Interviewer: The target is ribosomal RNA small subunit methyltransferase E from Cytophagales: MNIFYEPDIKNTLKLSEEESRHAIKVLRLTAGDLLYVVDGKGGYFKTQVSNAHEKRCELRILEEFPEFGKRDFYIHIAIAPTKNLDRIEWMVEKCVEIGVDEISFLQSRYSERKEIKIARIEKIAIGAMKQSLKAFLPKLNEMVRFEQFLKSDDFSGVQKFIAHLEESERKLLQHEIKTKEKYCILIGPEGDFSKEEISQAIASGFNPVSLGESRLRTETAGIVACHTLNLVNQ

The starting nanobody is: QVQLQESGGGLVQAGGSLRLSCAASAAIRSFNYMGWYRQAPGKERAAAAAAGSRGSTWAADSVKGRFTISRDNAKNTVYLQMNSLKPEDTAVYYCAAVRRNRLLEFYWGQGTQVTVSS

Predicted structure:
């Protein structure tokens, strides 16, 4: 089964140059061969190669499966990324595989990274979407400062959480969730969010929660939060 | 091998209603996607309505507000409620199901004719 990404497939009826080279040059597909296309917006397309061109592989759509895998809940992971880019990319890959709708990157007080290249992260997310047979590409946001993130009006109707290591009455994430809604959880850097940042989040309506008894690396915490939110909505 | 069997098609006057049923030989909870497709005379088959395994639904713009897909897991049946029918809704209606495993497994019914007279 050959799965390709083309966000405008219904209008273009062809693969991008990069995907065309993969289909024709690497996989050696020819006219009449079947391949599947996802548009990243829930569209799953059964297609047939109509012109096996290495740069402009043309397709005929045989069948469309709209809203493939659409969910009635929405998971937003907002994470202060680690200094190791490979670990950030791994976290994104696994969250896409598990199921995530939006990923944001936070510059917190104790963050070691000040910038992140979304184009590279998007390539990882596209690969993971294709590998996990999904049709929705998560929204990936540019890095922003923590306090700017909290001031967003995008939280209307969102259950808001902040993962925090030190709270005497810390509640487990899975016990604080109303199912089938929108969620946003903040994941701190290796040194955790500062006390001021935690206070700001609480004042902004973020509920402090625990991801369990074990101390988790930042990228692991992101994955655990993502998985927990998926499981409670099953 | 999963089998899908449509029923409930027939002749109906414009403005009327009809309910299609799709009985599955396997538990419909196992499908990641179930949908109703239609093929009008001289046209290619197109999606009319779809439902995911977790209750989300979709309908094509041409039938939105008039067609509603639903699932009954206990009866292993998917329904298409068609209201305010128009002559242009005349088509063969097919039930489809997709199961995501290591690969995608696609299943189709044989179709049921719906004819809307003016």
């Amino acid at each position: 089964m050959n799965i390709f990404y083309e966000p405008d497939i219904k209008n273009t009826l062809k693969l991008s140059e990069e995907e065309s080279r993969h289909a024709i040059k690497v996989l050696r597909l020819t006219a009449g061969d079947l391949l599947y296309v996802v548009d990243g917006k829930g569209g799953y397309f059964k297609t047939q190669v109509s012109n096996a061109h290495e740069k402009r592989c043309e397709l005929r759509i045989l069948e469309e499966f709209p809203e493939f895998g659409k969910r009635d809940f929405y998971i937003h992971i907002a994470i202060a990324p680690t200094k190791n880019l490979d670990r950030i990319e791994w976290m994104v890959e696994k969250c896409v595989e598990i199921g995530v709708d939006e990923i944001s990157f936070l510059q917190s007080r104790y963050s070691e990274r000040k910038e992140i290249k979304i184009a590279r992260i998007e390539k990882i997310a596209i690969g993971a979407m294709k590998q996990s047979l999904k049709a929705f590409l998560p929204k990936l946001n540019e890095m922003v400062r923590f306090e700017q993130f909290l001031k967003s009006d995008d939280f209307s109707g969102v259950q808001k959480f902040i993962a925090h290591l030190e709270e005497s009455e810390r509640k487990l994430l899975q016990h604080e969730i109303k199912t089938k809604e929108k969620y946003c959880i903040l994941i701190g850097p290796e040194g955790d969010f500062s006390k001021e940042e935690i206070s700001q989040a609480i004042a902004s309506g973020f509920n402090p929660v625990s991801l369990g008894e074990s101390r988790l690396r930042t990228e692991t915490a992101g994955i655990v939060a993502c998985h927990t939110l998926n499981l409670v909505n099953q | 091998q999963v089998q899908l069997q449509e029923s409930g098609g027939g002749l109906v006057q414009a403005g009327g209603s009809l309910r299609l049923s799709c009985a599955a030989s396997a538990a419909i909870r196992s499908f990641n996607y179930m949908g109703w497709y239609r093929q009008a005379p001289g046209k290619e088959r197109a999606a009319a309505a779809a439902a995911g395994s977790r209750g989300s639904t979709w309908a094509a713009d041409s039938v939105k507000g008039r067609f509603t897909i639903s699932r009954d897991n206990a009866k292993n049946t998917v329904y298409l409620q068609m209201n305010s029918l128009k002559p242009e809704d005349t088509a063969v209606y097919y039930c489809a199901a997709v199961r995501r495993n290591r690969l995608l497994e696609f299943y189709w019914g044989q179709g049921t004719q719906v004819t809307v007279s003016s």

All structures and binding effects discussed here are computed, not measured.

In the first trial, does changing the binder's arginine 100 to lysine gain or lose affinity?

Designer: Neither; predicted affinity is about the same, so the starting design remains the baseline. In CDR3, lysine keeps the contact with target Leu133 and adds a hydrogen bond to the backbone of Ser132. Like arginine, though, it puts a positive charge near the target's Lys134, which may be why little changes.

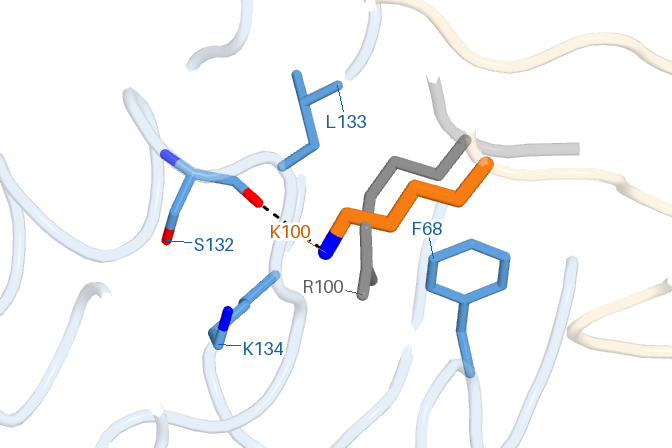
Arginine 100 to lysine near target Ser132, Leu133 and Lys134, with the old side chain gray, the new one orange and target residues blue. The close-ups each come from a single predicted structure, whose polar contacts are dashed; only those that persist from model to model count as bonds in the text.

Interviewer: Which way does affinity move with tyrosine 33 to valine, tryptophan 58 to serine and phenylalanine 106 to tyrosine?

Designer: Sharply downward, by prediction. Val33 still reaches target Phe68 but loses Phe65 and Pro66, and Ser58 also loses Pro66. Tyr106 keeps the old contacts with target Tyr36 and Phe65. Removing two large aromatic side chains probably leaves this patch poorly covered, though their effects aren't separated.

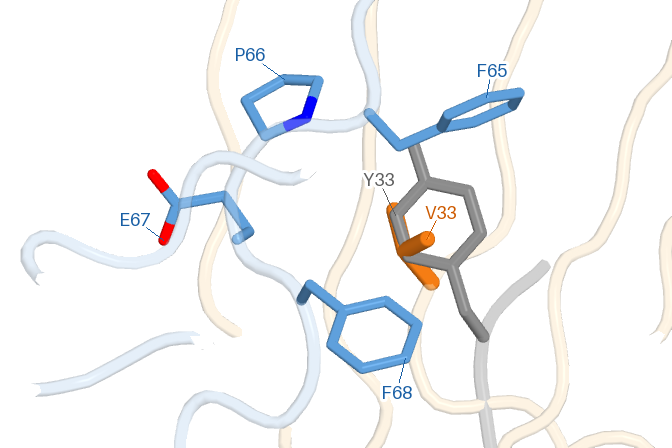
Tyrosine 33 to valine beside target Phe65, Pro66 and Phe68.

Interviewer: Would arginine 54 to serine with valine 98 to threonine improve on the baseline?

Designer: No, it's a large predicted setback. In the baseline, Arg54 lies against target Phe73 and Gln234, despite the nearby positive Arg71, and Val98 meets target Phe65 and Phe68. The variant can't be placed reliably, so its contacts are unknown. A hydroxyl may be unwelcome beside those rings, but that is conjecture.

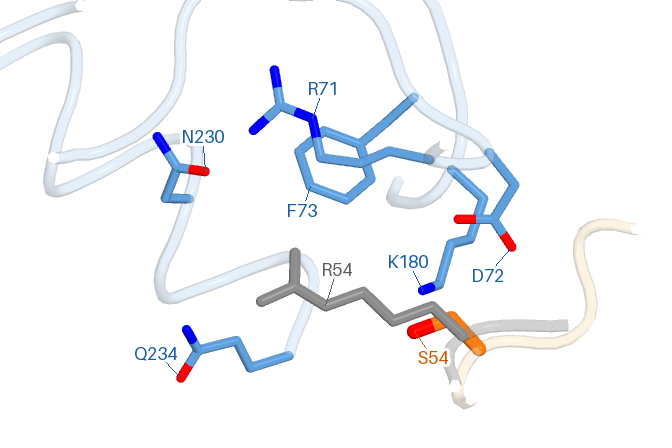
Arginine 54 to serine, overlaid on the earlier design's pose, near target Arg71, Phe73 and Gln234.

Interviewer: Would serine 56 to alanine with arginine 100 to asparagine be a step backward?

Designer: No, a predicted step forward, and this becomes the baseline. Ala56 in CDR2 still touches target Lys70 but gives up a hydrogen bond to its backbone, while Asn100 only grazes target Ser132 and Leu133. Removing the positive charge near target Lys134 could explain the gain, since lysine kept that charge and didn't help. Neither substitution is tested alone, however.

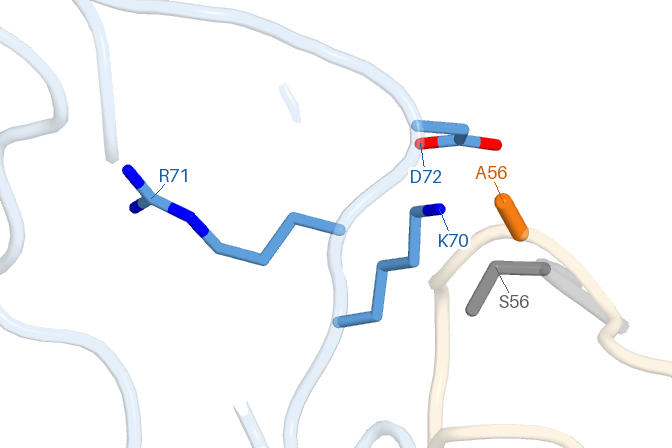
Serine 56 to alanine beside target Lys70, Arg71 and Asp72.

Interviewer: Suppose a colleague thinks phenylalanine 106 to asparagine binds more poorly. Would you agree?

Designer: No, it's predicted to bind more strongly, and it's carried forward. Phenylalanine rested against target Tyr36 and Phe65. Asparagine keeps Phe65 and hydrogen-bonds to target Tyr44 and Glu63, so a small amide seems to suit this polar edge of the aromatic patch. The binder's Trp108 also gains a hydrogen bond to Glu63, while its Arg45 loses a salt bridge there.

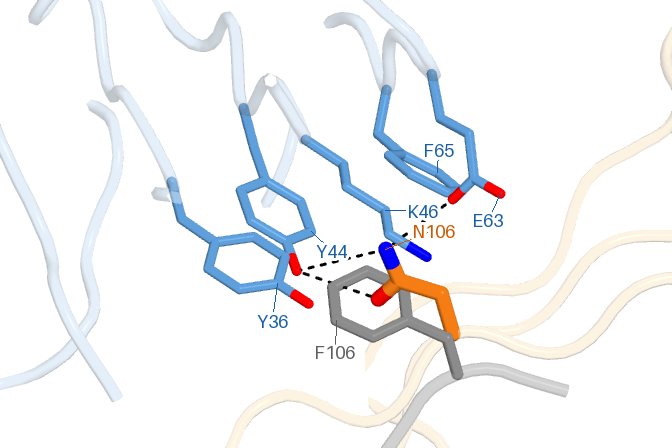
Phenylalanine 106 to asparagine among target Tyr36, Tyr44, Glu63 and Phe65.

Interviewer: Is valine 98 to isoleucine expected to enhance or reduce affinity?

Designer: It's expected to reduce it, so valine stays. Either side chain at this CDR3 position touches target Tyr44, Phe65 and Phe68, but with isoleucine, the binder's Asn106 loses its hydrogen bonds to Tyr44 and Glu63. The extra bulk may disturb that arrangement, and gains elsewhere, including the restored salt bridge from binder Arg45, apparently don't compensate.

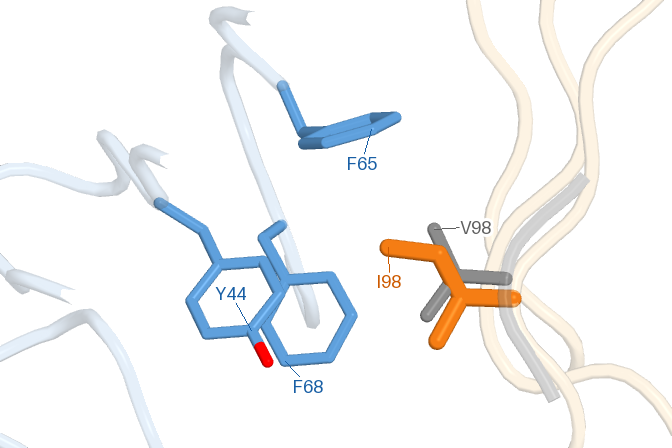
Valine 98 to isoleucine beside target Tyr44, Phe65 and Phe68.

Interviewer: Does tryptophan 58 to phenylalanine with asparagine 106 to lysine gain or lose affinity?

Designer: It loses a great deal of predicted affinity. The substitutions replace the ring covering target Pro66 and Glu67 and the amide bonding to Tyr44 and Glu63. Lysine might seem a natural partner for that glutamate, but no dependable bound structure emerges, so I can't say which substitution does the damage.

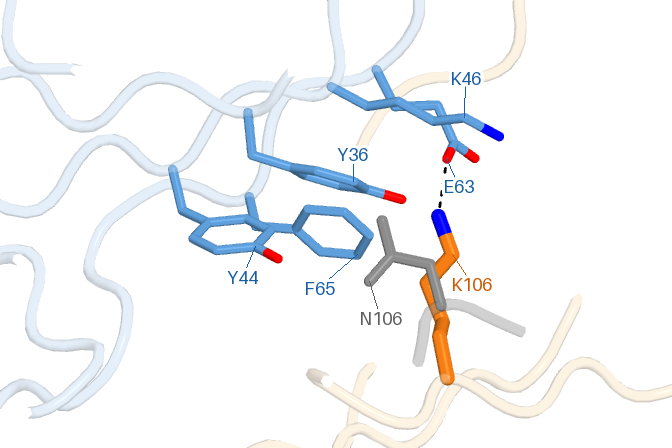
Asparagine 106 to lysine near target Tyr44, Lys46 and Glu63.

Interviewer: Would we improve the baseline with tryptophan 58 to methionine, leucine 103 to tryptophan and leucine 104 to phenylalanine?

Designer: No, the prediction is a major setback. Met58 retains target Pro66 and Glu67, but Trp103 only brushes target Met1. Leu104 nestled among target Met1, Tyr44, Phe68 and Leu133, whereas phenylalanine meets just Tyr36 and Tyr44. Binder Asn106 also loses its hydrogen bond to Tyr44. The larger CDR3 rings may fit poorly, though I can't clear the methionine.

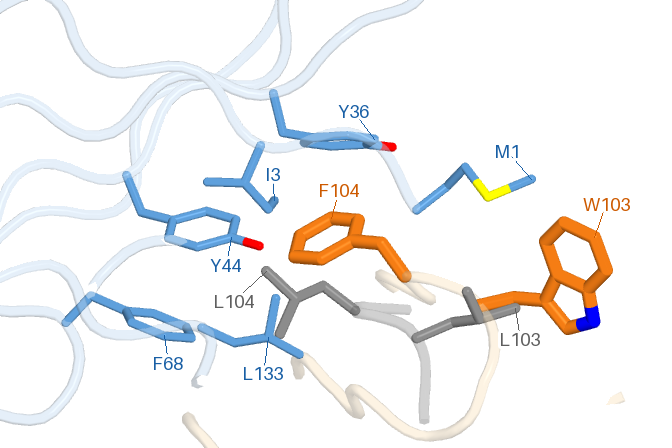
Leucine 104 to phenylalanine and leucine 103 to tryptophan near target Met1, Tyr36 and Tyr44.

Interviewer: Would arginine 29 to serine, asparagine 32 to isoleucine and leucine 103 to methionine be a step backward?

Designer: No, modelled binding steps forward, and all three join the baseline. In CDR1, position 29 makes no lasting contact either way, but Ile32 reaches target Phe68, where asparagine had no steady partner. Met103 touches target Met1 as leucine did. The added hydrophobic contact is a plausible cause, though it isn't isolated.

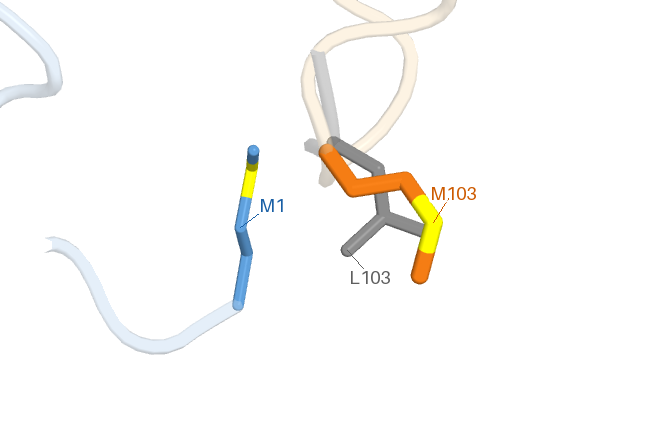
Leucine 103 to methionine beside target Met1.

Interviewer: Where does affinity go with tyrosine 33 to phenylalanine, arginine 54 to aspartate and alanine 56 to glycine?

Designer: Far downward, as computed. Phe33 keeps target Phe65 and Phe68 but lacks the hydroxyl that bonds to the Pro66 backbone in the baseline. Gly56 only skims target Arg71 and Asp72, which alanine rested against. Asp54 trades target Gln234 for a salt bridge with Arg71, so an attractive new charge pair doesn't guarantee an overall gain.

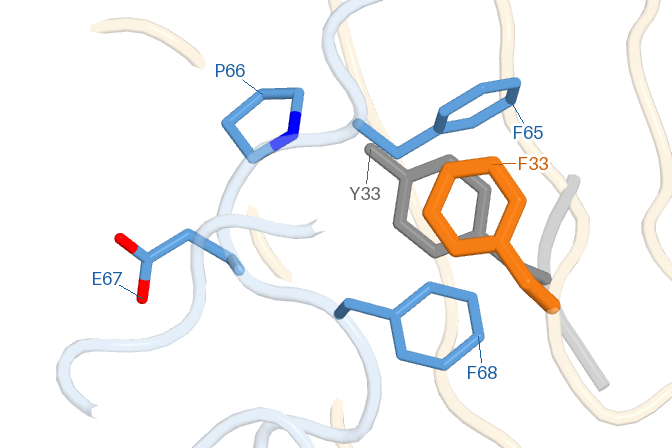
Tyrosine 33 to phenylalanine beside target Phe65, Pro66 and Phe68.

Interviewer: Suppose that colleague expects poorer binding from arginine 54 to glycine, leucine 104 to isoleucine and asparagine 106 to glycine. Would you agree?

Designer: Yes, predicted binding is weaker. Gly54 loses target Gln234, and Ile104 loses target Phe68, though it gains a backbone hydrogen bond to Tyr44. Gly106 has no side chain to bond with target Tyr44 and Glu63. Any of those losses could contribute.

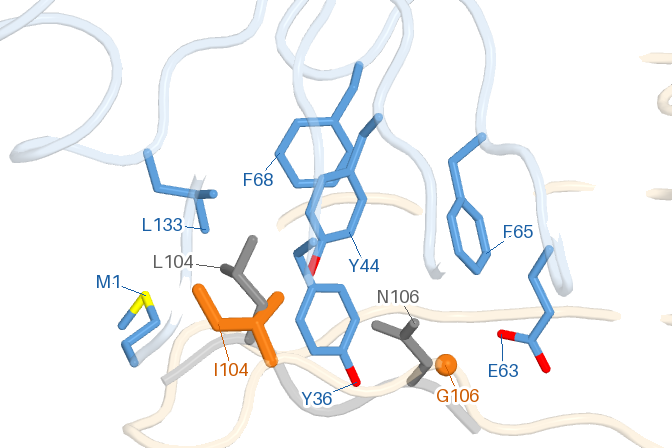
Leucine 104 to isoleucine and asparagine 106 to glycine near target Tyr44, Glu63 and Phe68.

Interviewer: Should tyrosine 33 to glutamine with glycine 55 to threonine enhance or reduce affinity?

Designer: The expectation is a reduction. Gln33 preserves the hydrogen bond to the target's Pro66 backbone and the contact with Phe68, but loses Phe65. Thr55 adds a hydrogen bond to target Asp72, which glycine hardly touched. This suggests that hydrogen bonding doesn't make up for the missing ring.

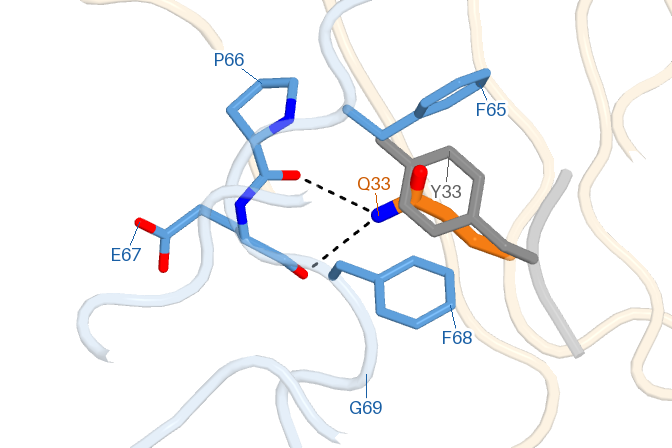
Tyrosine 33 to glutamine beside target Phe65, Pro66 and Phe68.

Interviewer: Is affinity gained or lost with tyrosine 33 to asparagine and leucine 104 to methionine?

Designer: Lost, and heavily, in the prediction. Asn33 keeps only target Phe68, giving up Phe65 and the bond to Pro66. Met104 touches the same target residues as leucine, so I suspect position 33 more, although binder Met103 also loses contact with target Met1.

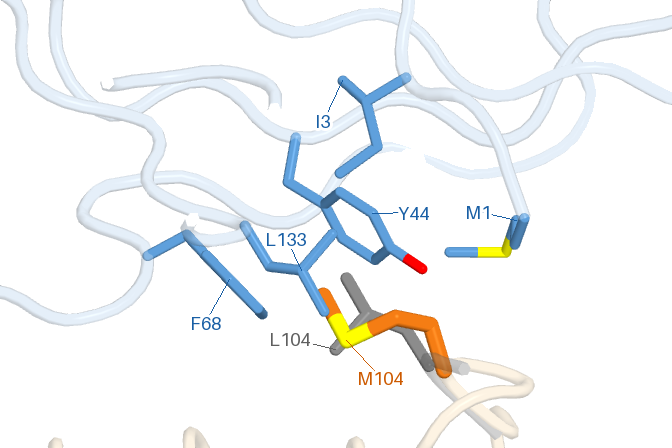
Leucine 104 to methionine among target Met1, Tyr44, Phe68 and Leu133.

Interviewer: Which direction does affinity take with tyrosine 33 to serine and arginine 102 to serine?

Designer: Downward, as modelled. Ser33 likewise keeps only target Phe68, and the binder's framework Tyr37 loses its hydrogen bond to the target's Glu64 backbone. Position 102 has no steady partner before or after, which points toward the missing tyrosine without proving it.

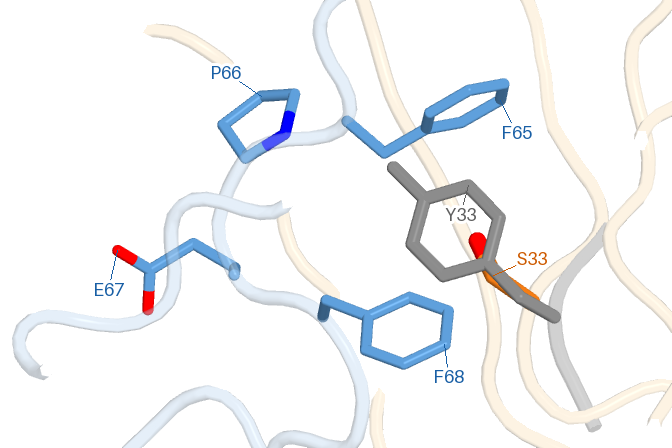
Tyrosine 33 to serine beside target Phe65, Pro66 and Phe68.

Interviewer: Would swapping asparagine 106 to tyrosine improve the baseline?

Designer: No, it's a large predicted setback. Tyrosine lies against target Tyr36, Tyr44 and Phe65 and still hydrogen-bonds to Tyr44, but no longer to Glu63. Elsewhere, binder Tyr33 loses its bond to target Pro66, and binder Val98 and Met103 lose target Tyr44 and Met1, respectively. Accommodating the ring may shift the surrounding interface.

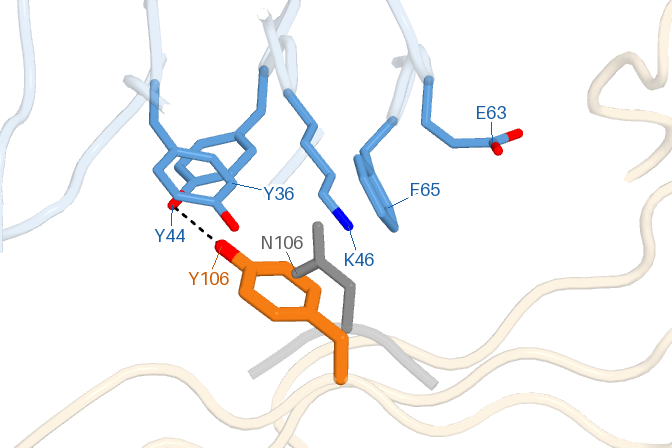
Asparagine 106 to tyrosine among target Tyr36, Tyr44, Glu63 and Phe65.

Interviewer: Which design comes out best overall?

Designer: The one combining arginine 29 to serine, asparagine 32 to isoleucine, serine 56 to alanine, arginine 100 to asparagine, leucine 103 to methionine and phenylalanine 106 to asparagine. It's predicted to bind far better than the start, with a confidently modelled interface. Its sequence is: QVQLQESGGGLVQAGGSLRLSCAASAAISSFIYMGWYRQAPGKERAAAAAAGSRGATWAADSVKGRFTISRDNAKNTVYLQMNSLKPEDTAVYYCAAVRNNRMLENYWGQGTQVTVSS

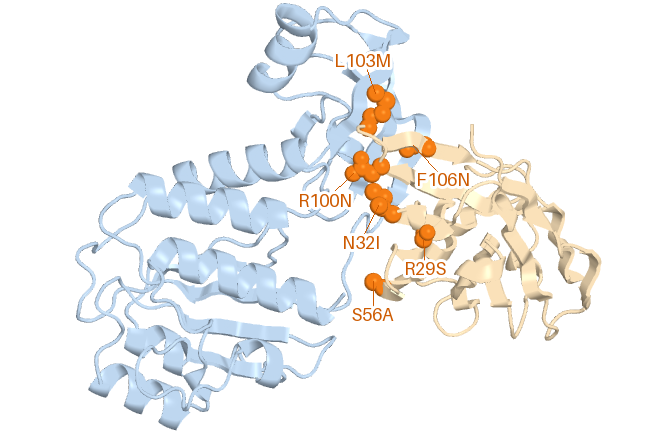
The final complex, with the target pale blue, the binder pale orange and side chains that differ from the start as orange spheres.

Interviewer: So what does this target want from a binder?

Designer: The predictions favor closely fitted hydrophobic cover over the target's Tyr44, Phe65, Pro66 and Phe68, with hydrogen bonds along the edges. On the binder, that means tyrosine at 33 for its ring and hydroxyl, tryptophan at 58, compact valine at 98, leucine at 104 and a small amide at 106. Framework Tyr37 and Trp108 add bonds to the target's Glu64 backbone and Glu63. Isoleucine at 32, alanine at 56, a neutral residue at 100 and methionine at 103 are favored too, though only as parts of combinations.

They disfavor extra bulk at binder positions 98 and 106, where single substitutions give the clearest evidence. Every variant replacing the binder's Tyr33, Arg54, Trp58 or Leu104 also fares worse, always alongside other substitutions, so those residues are safest left in place.